The target is the OmpR/PhoB-type domain-containing protein from Streptomycetaceae, and the binder is a nanobody.

Target sequence: MALRYPRLDALFSDHPAPARRPAPRPAPAPGLVVDTEQRTVTVEGRPVTMPYLEFELLAHLVGNPLRVHSRRQLMENVWGRPDSGDSRTVATHIARIRRKLGPGHREAIATVRQIGYKYDPRLARTA
Starting nanobody sequence: QVQLQESGGGLVQAGGSLRLSCAASGRTSGILATGWYRQAPGKERELVATIFSNGGPHYADSVRGRFTIARDNAKNTVYLQMNSLNPEDTAVYYCNADEIDDDDDDYYEYWGQGTQVTVSS

In silico complex, binder last:
């Protein structure tokens, strides 16, 4: 016959964690490697060639995961220019990146309606 | 909104050819890219070919040299000519388009319903 102590998880459910730490930035989804020093992109082990601005845009998004970037912010931070009102420049580069990343990884480059774009590694489907 | 309609799939013997069509209708001026994906049973959907509104065609390595993508702007139609077909090309082929909508400045993705291609040995 075994006498059991009450379940400890019930007794400690109200206790806060002893220390707060800043949430770490999410890592890129498994299978996507963006190396900013060598300026290389590898998707599921396959090298992917990207022109300068496609690479800069991808690196900026992956380096700031979950943050939503407007067209204006991307023009300033990636192109180094003010937004001229041309919505096609950023969108065209996003389309090129998505198609080069391919199914599974393109989903992580998310459109946030009426705001802009973000990299969300939780949306990738790595299979 | 953009609507995509595929046609041209069917049954063909290995070594044969098929031509797929993807007709786009609706507000097509914002289309940035149109292309083809395929999905074989039990596999993930994979890119086959893309043509960009401001550039030339791009192909997956598995189809390069056998498939040709082309655009007819007057008909708002993208074609995929598939030559030297083999059984591994058997799949449902989906047309896909990327668009920036002039009204809300947002990025949209559209898919067709798919067309079956079956290559018999």
């Amino acid at each position: 016959m075994a006498l059991r102590y009450p379940r400890l998880d019930a007794l400690f459910s109200d206790h806060p964690a002893p220390a707060r730490r800043p949430a770490p930035r999410p890592a890129p989804a498994p299978g996507l490697v963006v190396d900013t020093e060598q300026r290389t992109v590898t998707v599921e082990g396959r090298p992917v060639t990207m022109p300068y601005l496609e690479f800069e845009l991808l690196a900026h998004l992956v380096g700031n995961p979950l943050r939503v970037h407007s067209r204006r912010q991307l023009m300033e931070n990636v192109w180094g220019r003010p937004d001229s009102g041309d919505s096609r420049t950023v969108a065209t580069h996003i389309a090129r990146i998505r198609r080069k990343l391919g199914p599974g990884h393109r989903e992580a480059i998310a459109t946030v309606r009426q705001i802009g774009y973000k990299y969300d590694p939780r949306l990738a489907r790595t299979a | 909104q953009v609507q995509l309609q595929e046609s041209g799939g069917g049954l063909v013997q290995a070594g044969g050819s098929l031509r797929l069509s993807c007709a786009a209708s609706g507000r097509t001026s914002g289309i940035l890219a149109t292309g083809w994906y395929r999905q074989a049973p039990g596999k993930e959907r994979e890119l086959v070919a893309t043509i960009f509104s401001n550039g030339g065609p791009h192909y997956a390595d598995s189809v390069r040299g056998r498939f040709t993508i082309a655009r007819d702007n007057a008909k708002n139609t993208v074609y995929l000519q598939m030559n030297s077909l083999n059984p591994e090309d058997t799949a449902v082929y989906y047309c896909n388009a990327d668009e920036i909508d002039d009204d809300d400045d947002d990025y949209y993705e559209y898919w067709g319903q798919g067309t079956q291609v079956t290559v018999s040995s």

Every structure, contact and ranking described here comes from computation; none of it has been measured in a laboratory.

The first mutant carries D104T/D106E, both in CDR3. In the parent sequence, the backbone of D104 hydrogen-bonds to the target's Q114. D106 does more: it forms a salt bridge with the target's R113, lies against R113 and Q114, and hydrogen-bonds to Q114, including its backbone. The mutant ranks far worse, and the parent sequence stays as it was. The model gives no placement of the new side chains that can be trusted, so their contacts are unknown. D106E keeps its negative charge, which suggests that the extra length may matter if this mutation contributes; D104T removes a charge that could suit an arginine-rich surface. The two effects cannot be separated.

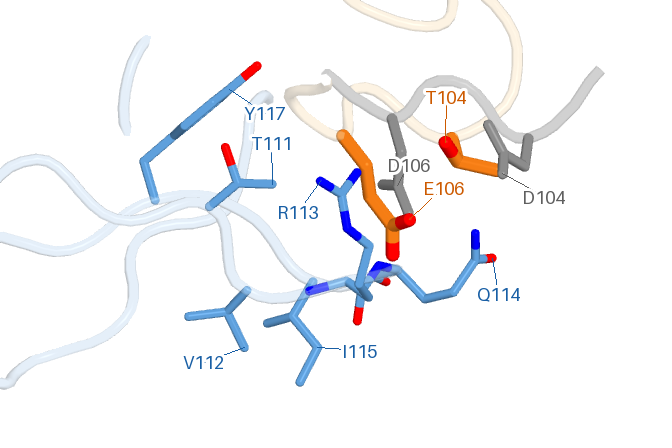
D104T and D106E laid onto the parent's pose near target residues R113 and Q114, with the old side chains gray, the new ones orange and the target's residues blue. Each close-up shows one of several predicted models, with close polar atoms joined by dashes; only those that persist from model to model count as bonds in the text.

Next comes S29A/L32F/D102E. S29 and L32 sit in CDR1, where the backbone of S29 hydrogen-bonds to the target's R88 and the side chain of L32 rests on A91. D102, in CDR3, has no lasting contact with the target. This mutant also ranks far worse and is set aside. Its interface is not modelled with confidence, so the contacts cannot say which mutation does the harm. One possibility is that phenylalanine is too bulky beside the small A91.

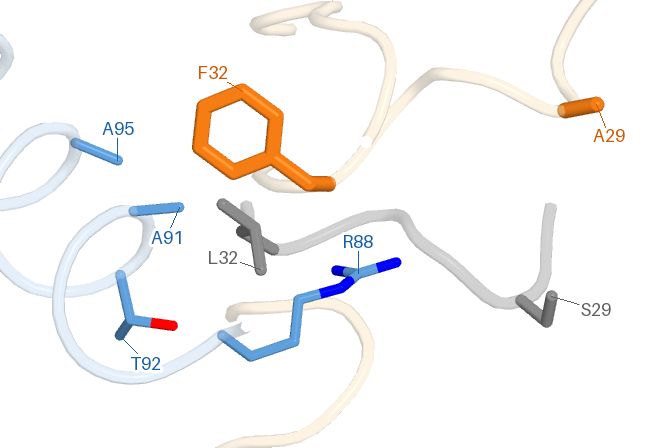
S29A and L32F near target residues R88 and A91.

The third mutant combines G56T in CDR2 with N96D and Y107D in CDR3. G56 makes no steady contact. N96 hydrogen-bonds to the target's R99. Y107 spreads its ring over A91, I94, A95, R98 and Y117, while its backbone hydrogen-bonds to R113. The mutant ranks better than the parent sequence and replaces it, so all three mutations are carried forward. T56 still touches nothing steadily, but D96 now forms a salt bridge with R99. D107 forms another with R98, hydrogen-bonds to T111 and Y117, and keeps the backbone bond to R113. Nearby, L32 reaches A95 as well as A91, and D106 exchanges its contact with the side of Q114 for a salt bridge with R71. D105 loses its own salt bridge with R71 but gains a backbone hydrogen bond to it. A likely reason for the gain is charge: two new acids now face arginines.

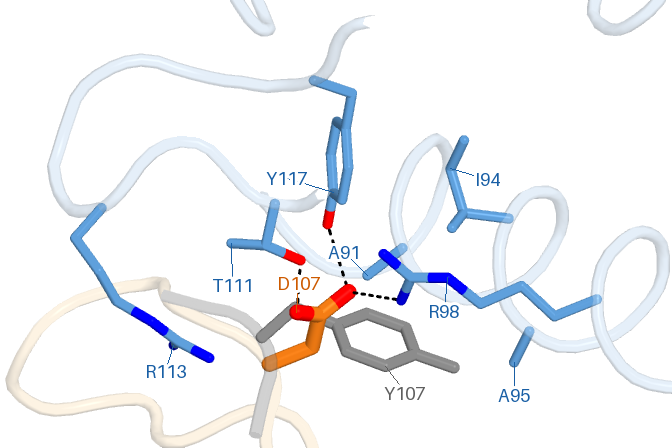
Y107D near target residues R98, T111, R113 and Y117.

L32E/D96S/D105S is built on that new parent sequence. L32 rests on the target's A91 and A95, D96 holds R99 through a salt bridge, and D105 hydrogen-bonds to S87 and lies against it, with its backbone bonded to R71. The result ranks far worse, and none of the three mutations is kept. No reliable arrangement emerges for the new residues. The chemistry is unfavorable in at least two places: E32 puts a charge where a nonpolar side chain met two alanines, and S96 cannot form the salt bridge to R99.

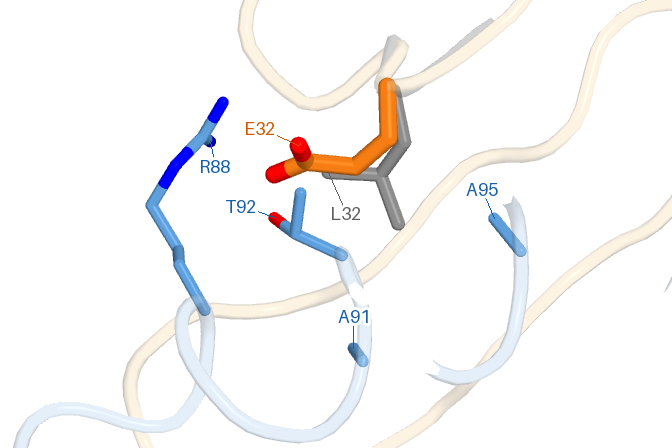
L32E laid onto the parent's pose near target residues A91 and A95.

F52L/D98E changes one residue in CDR2 and one in CDR3. F52 lies against the target's R96 and R99. D98 forms salt bridges with R99 and R106 and also touches A95. Again the mutant ranks far worse, and the parent sequence is unchanged. The predicted pose is too uncertain to read new contacts from. Leucine is nonpolar like phenylalanine but has no aromatic ring, and such rings often pair well with arginine, so that loss may be part of the cost. D98E keeps the charge but lengthens the side chain.

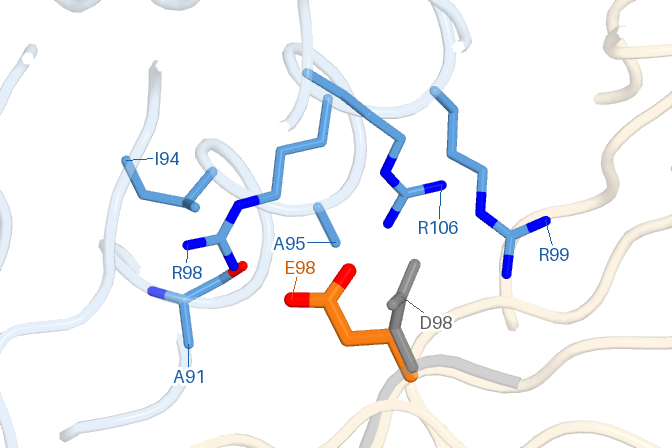
D98E laid onto the parent's pose near target residues A95, R99 and R106.

L32M/D105S returns to two positions already met. L32 still rests on the target's A91 and A95, and D105 still contacts S87 while its backbone bonds to R71. This mutant ranks far worse than the parent sequence, which remains in place. Here the new contacts can be read. M32 keeps A91 but loses A95, and S105 has only a slight contact with S87 and no bond to R71. Elsewhere, N54 lets go of R96 and the backbone of D104 lets go of Q114, while D107 gains a salt bridge with R113. The likeliest reading is that one added salt bridge does not make up for several lost contacts.

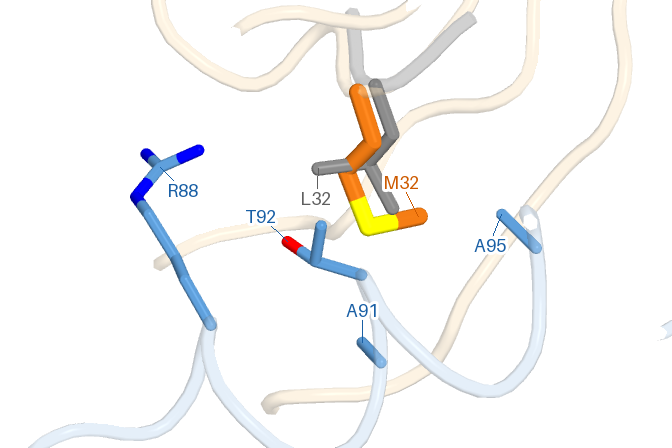
L32M near target residues A91 and A95.

F52D/D107E/Y108W touches both CDR2 and CDR3. F52 covers the target's R96 and R99; D107 bridges R98 and bonds to T111, Y117 and, through its backbone, R113; Y108 lies against R113. The three mutations together rank far worse and are dropped. No dependable pose is found for them. D52 could in principle attract the arginines, but it gives up the aromatic surface, which may be what counts at this position. The shares of D107E and Y108W stay unknown.

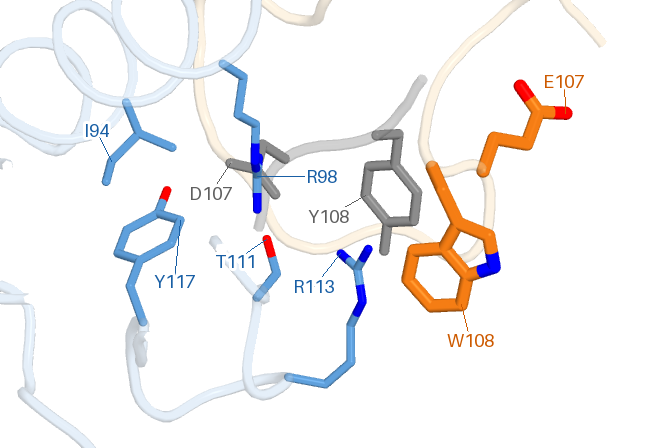
D107E and Y108W laid onto the parent's pose near target residues R98, T111, R113 and Y117.

The next mutant, I100L/D105G, lies wholly within CDR3. I100 packs against the target's R88 and A91, and D105 has the contacts with S87 and R71 described above. The mutant ranks better, and both mutations enter the parent sequence. L100 keeps the same neighbors as I100. G105 loses the contacts with S87 but keeps its backbone hydrogen bond to R71, and N54 loses its hydrogen bond to R96. The contact list is shorter, not longer, so it does not explain the improvement.

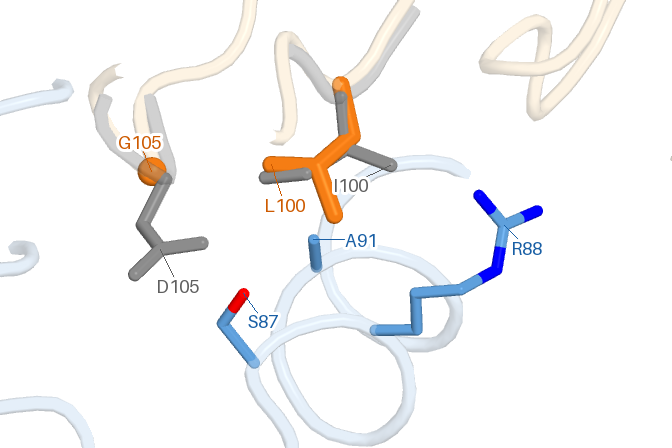
I100L and D105G near target residues S87, R88 and A91.

H58D is a single mutation in CDR2, so its effect can be read on its own. H58 lies against the target's K100. The mutant ranks better than the parent sequence, and D58 is carried forward. D58 makes only a faint contact with K100, while N54 regains its hydrogen bond to R96 and T50 loses its own to R99. A negative charge near a lysine is a reasonable explanation, since charges attract without close packing.

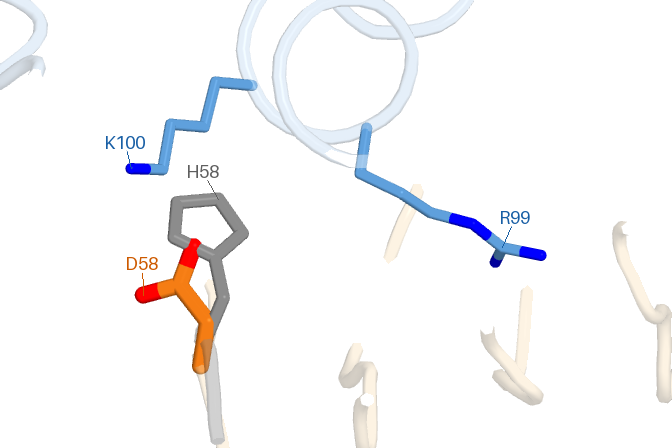
H58D near target residues R99 and K100.

F52E tests the CDR2 phenylalanine alone. As before, F52 lies against the target's R96 and R99. The mutant ranks far worse, and F52 stays. E52 does form a salt bridge with R96, and D98 gains contact with A95. Against that, L32 loses A95, Y37 loses P103, N54 loses its hydrogen bond to R96, and the ring's cover over both arginines is gone. This suggests that an aromatic surface is worth more here than one more charge pair.

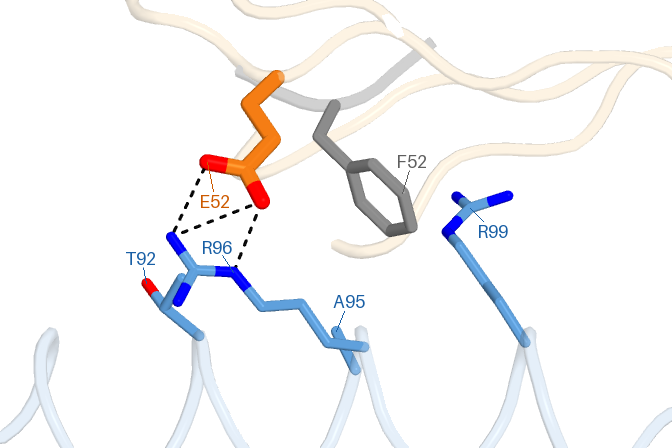
F52E near target residues R96 and R99.

G35P/F52V pairs a CDR1 mutation with another at position 52. G35 only grazes the target's R99, and F52 covers R96 and R99. Ranked against the parent sequence, the mutant is far worse and goes no further. The model is unsure of the new interface. Valine is smaller than phenylalanine and has no ring, which fits the pattern at this position, but G35P may also contribute, since proline restricts the backbone.

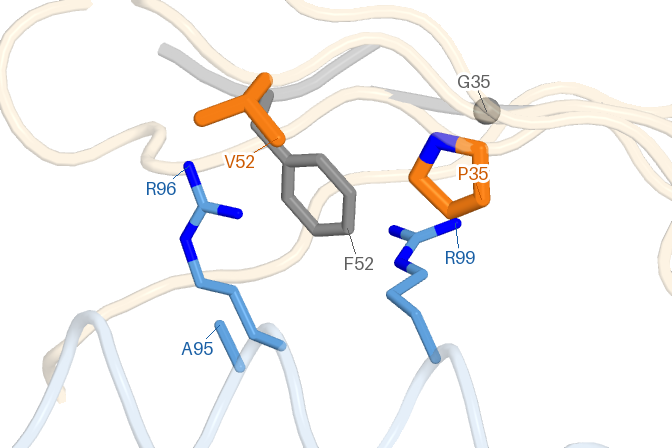
G35P and F52V laid onto the parent's pose near target residues R96 and R99.

D98Y/D106F replaces two CDR3 acids with aromatic residues. D98 forms salt bridges with the target's R99 and R106. D106 lies against R113 and hydrogen-bonds to Q114, including its backbone. The mutant ranks far worse, and both aspartates remain. No trustworthy contacts can be given for Y98 or F106. The probable reason is the loss of two negative charges from a surface full of arginines.

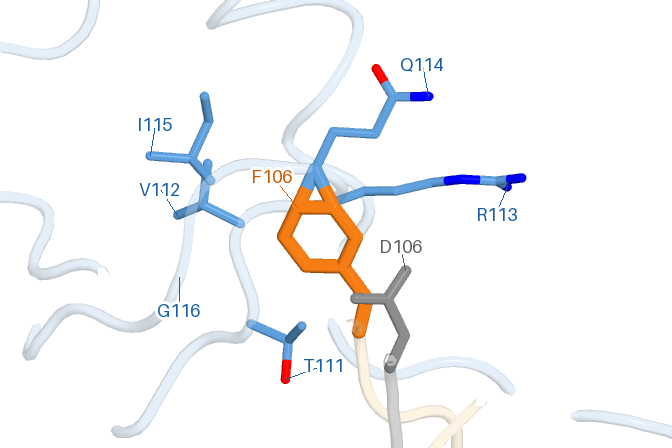
D106F near target residues R113 and Q114.

A33E is a single mutation in CDR1, where A33 lightly touches the target's R99. It ranks far worse, and the alanine is kept. The new side chain has no confident placement. Attraction between glutamate and arginine would be expected to help, so the more likely problem is size: a long side chain may not fit where a very small one sat.

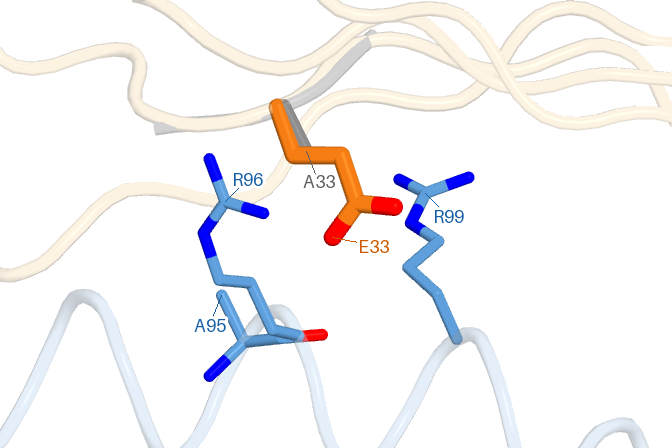
A33E laid onto the parent's pose near target residues R96 and R99.

T34K, another single mutation, changes the neighboring CDR1 residue, which also has only a slight contact with the target's R99. This mutant too ranks far worse, leaving the parent sequence as it was. Its pose is unresolved, but a positive lysine beside R99 and R106 probably meets repulsion.

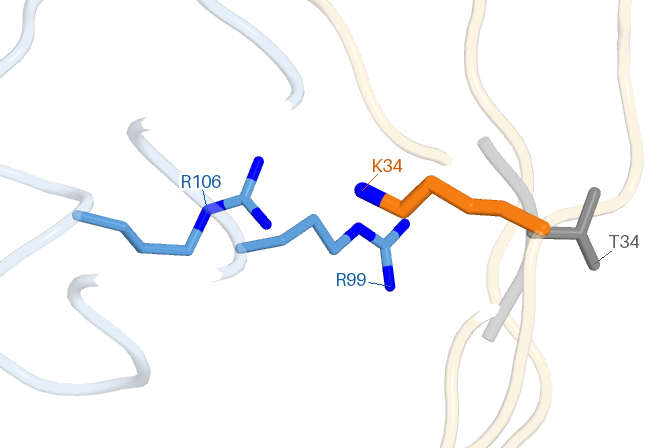
T34K laid onto the parent's pose near target residues R99 and R106.

E99W/L100I makes two adjacent mutations in CDR3. E99 has no steady contact with the target, while L100 packs against S87, R88 and A91. The mutant ranks better and becomes the parent sequence, with both mutations kept. W99 still has no steady contact, and I100 holds the same three residues as L100. The changes appear nearby: D102 now forms a salt bridge with R88 and D98 touches A95, while Y37 loses its hydrogen bond to R106. The new salt bridge may explain the gain, though which mutation brings it about is not clear.

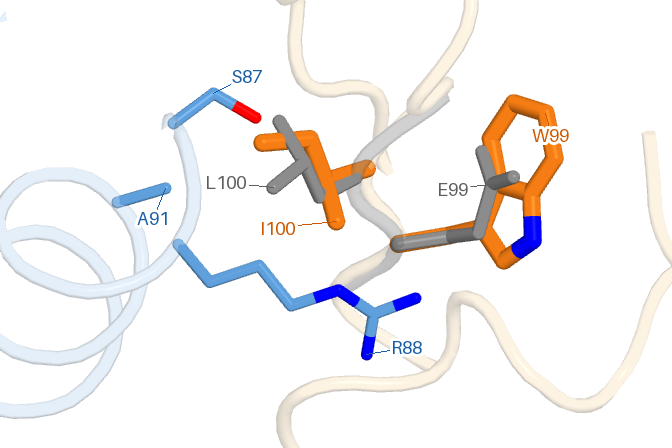
E99W and L100I near target residues S87, R88 and A91.

D102Y/D106N/E109R alters three charged CDR3 residues. D102 bridges the target's R88. D106 bridges R71, lies against R113 and hydrogen-bonds to Q114, including its backbone. E109 bridges R106. The mutant ranks far worse, and all three acids stay. Y102 still touches and hydrogen-bonds to R88, and N106 keeps R113 and the bond to the backbone of Q114, but the salt bridges to R88 and R71 are gone. R109 sits close to R106, a like charge, although it also pairs with the target's E107. I100 loses R88 as well. Lost attraction and added repulsion are the likely causes.

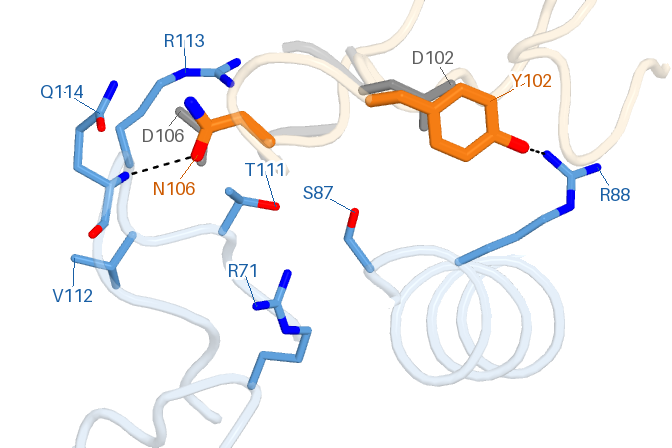
D102Y and D106N near target residues R71, R88, R113 and Q114.

The last mutant is L32I/D96N. L32 rests on the target's A91 and A95, and D96 forms its salt bridge with R99. The mutant ranks far worse, so neither mutation is kept. I32 touches A91 but not A95, and N96 keeps only a hydrogen bond to R99. Y37 regains its hydrogen bond to R106 and T50 its own to R99, while N54 loses R96. Losing the charge at position 96 is a plausible cause, but the size of the drop is more than these contacts explain.

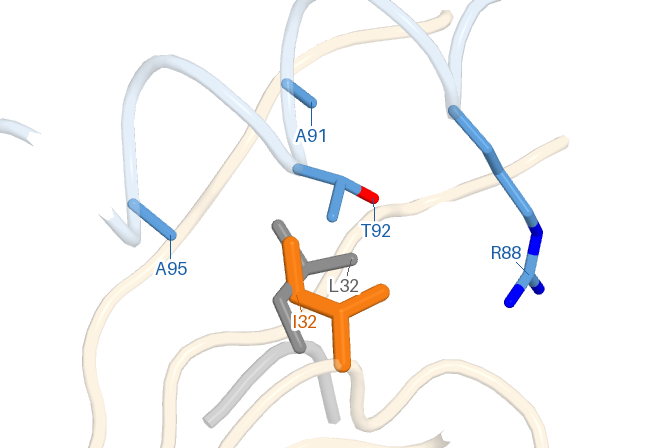
L32I near target residues A91 and A95.

The best design is therefore the E99W/L100I mutant. It differs from the starting nanobody by G56T, H58D, N96D, E99W, D105G and Y107D, with position 100 back to isoleucine, and it ranks far better than the start.

Final nanobody sequence: QVQLQESGGGLVQAGGSLRLSCAASGRTSGILATGWYRQAPGKERELVATIFSNGTPDYADSVRGRFTIARDNAKNTVYLQMNSLNPEDTAVYYCDADWIDDDDGDDYEYWGQGTQVTVSS

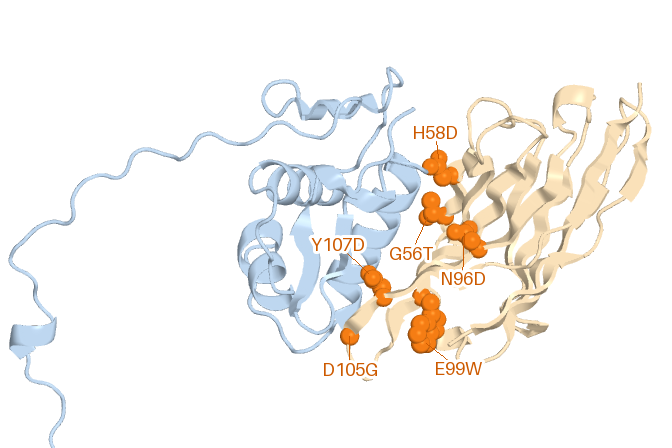
The whole final complex, with the target pale blue, the binder pale orange and the side chains that differ from the start shown as orange spheres.

What this target wants, according to the predictions, is a negatively charged CDR3 set against its many arginines. Aspartate is favored at position 96 for R99, at 98 for R99 and R106, at 102 for R88, at 106 for R71, R113 and Q114, and at 107 for R98, T111 and Y117. Glutamate at 109 serves R106. Charge alone may not be enough, since mutants with glutamate at 98, 106 or 107 rank far worse, but each carried other mutations, so the preference for the shorter acid is tentative. At position 58, aspartate near K100 is favored on its own evidence.

The nonpolar positions matter as well. F52 should stay aromatic over R96 and R99: glutamate alone fails there, and leucine, aspartate and valine fail in company. Leucine at 32 suits A91 and A95, and no mutant with phenylalanine, glutamate, methionine or isoleucine there ranks better, though none was tried alone. Position 100 appears to accept either isoleucine or leucine against S87, R88 and A91.

Some positions call for restraint. A33 should stay small, and T34 should not become lysine; both lessons come from single mutations. Glycine is acceptable at 105, where the backbone still reaches R71, while serine appears only in mutants that rank far worse. Above all, the predictions favor avoiding new positive charge near the arginines, and avoiding the exchange of the ring at 52 for an extra salt bridge.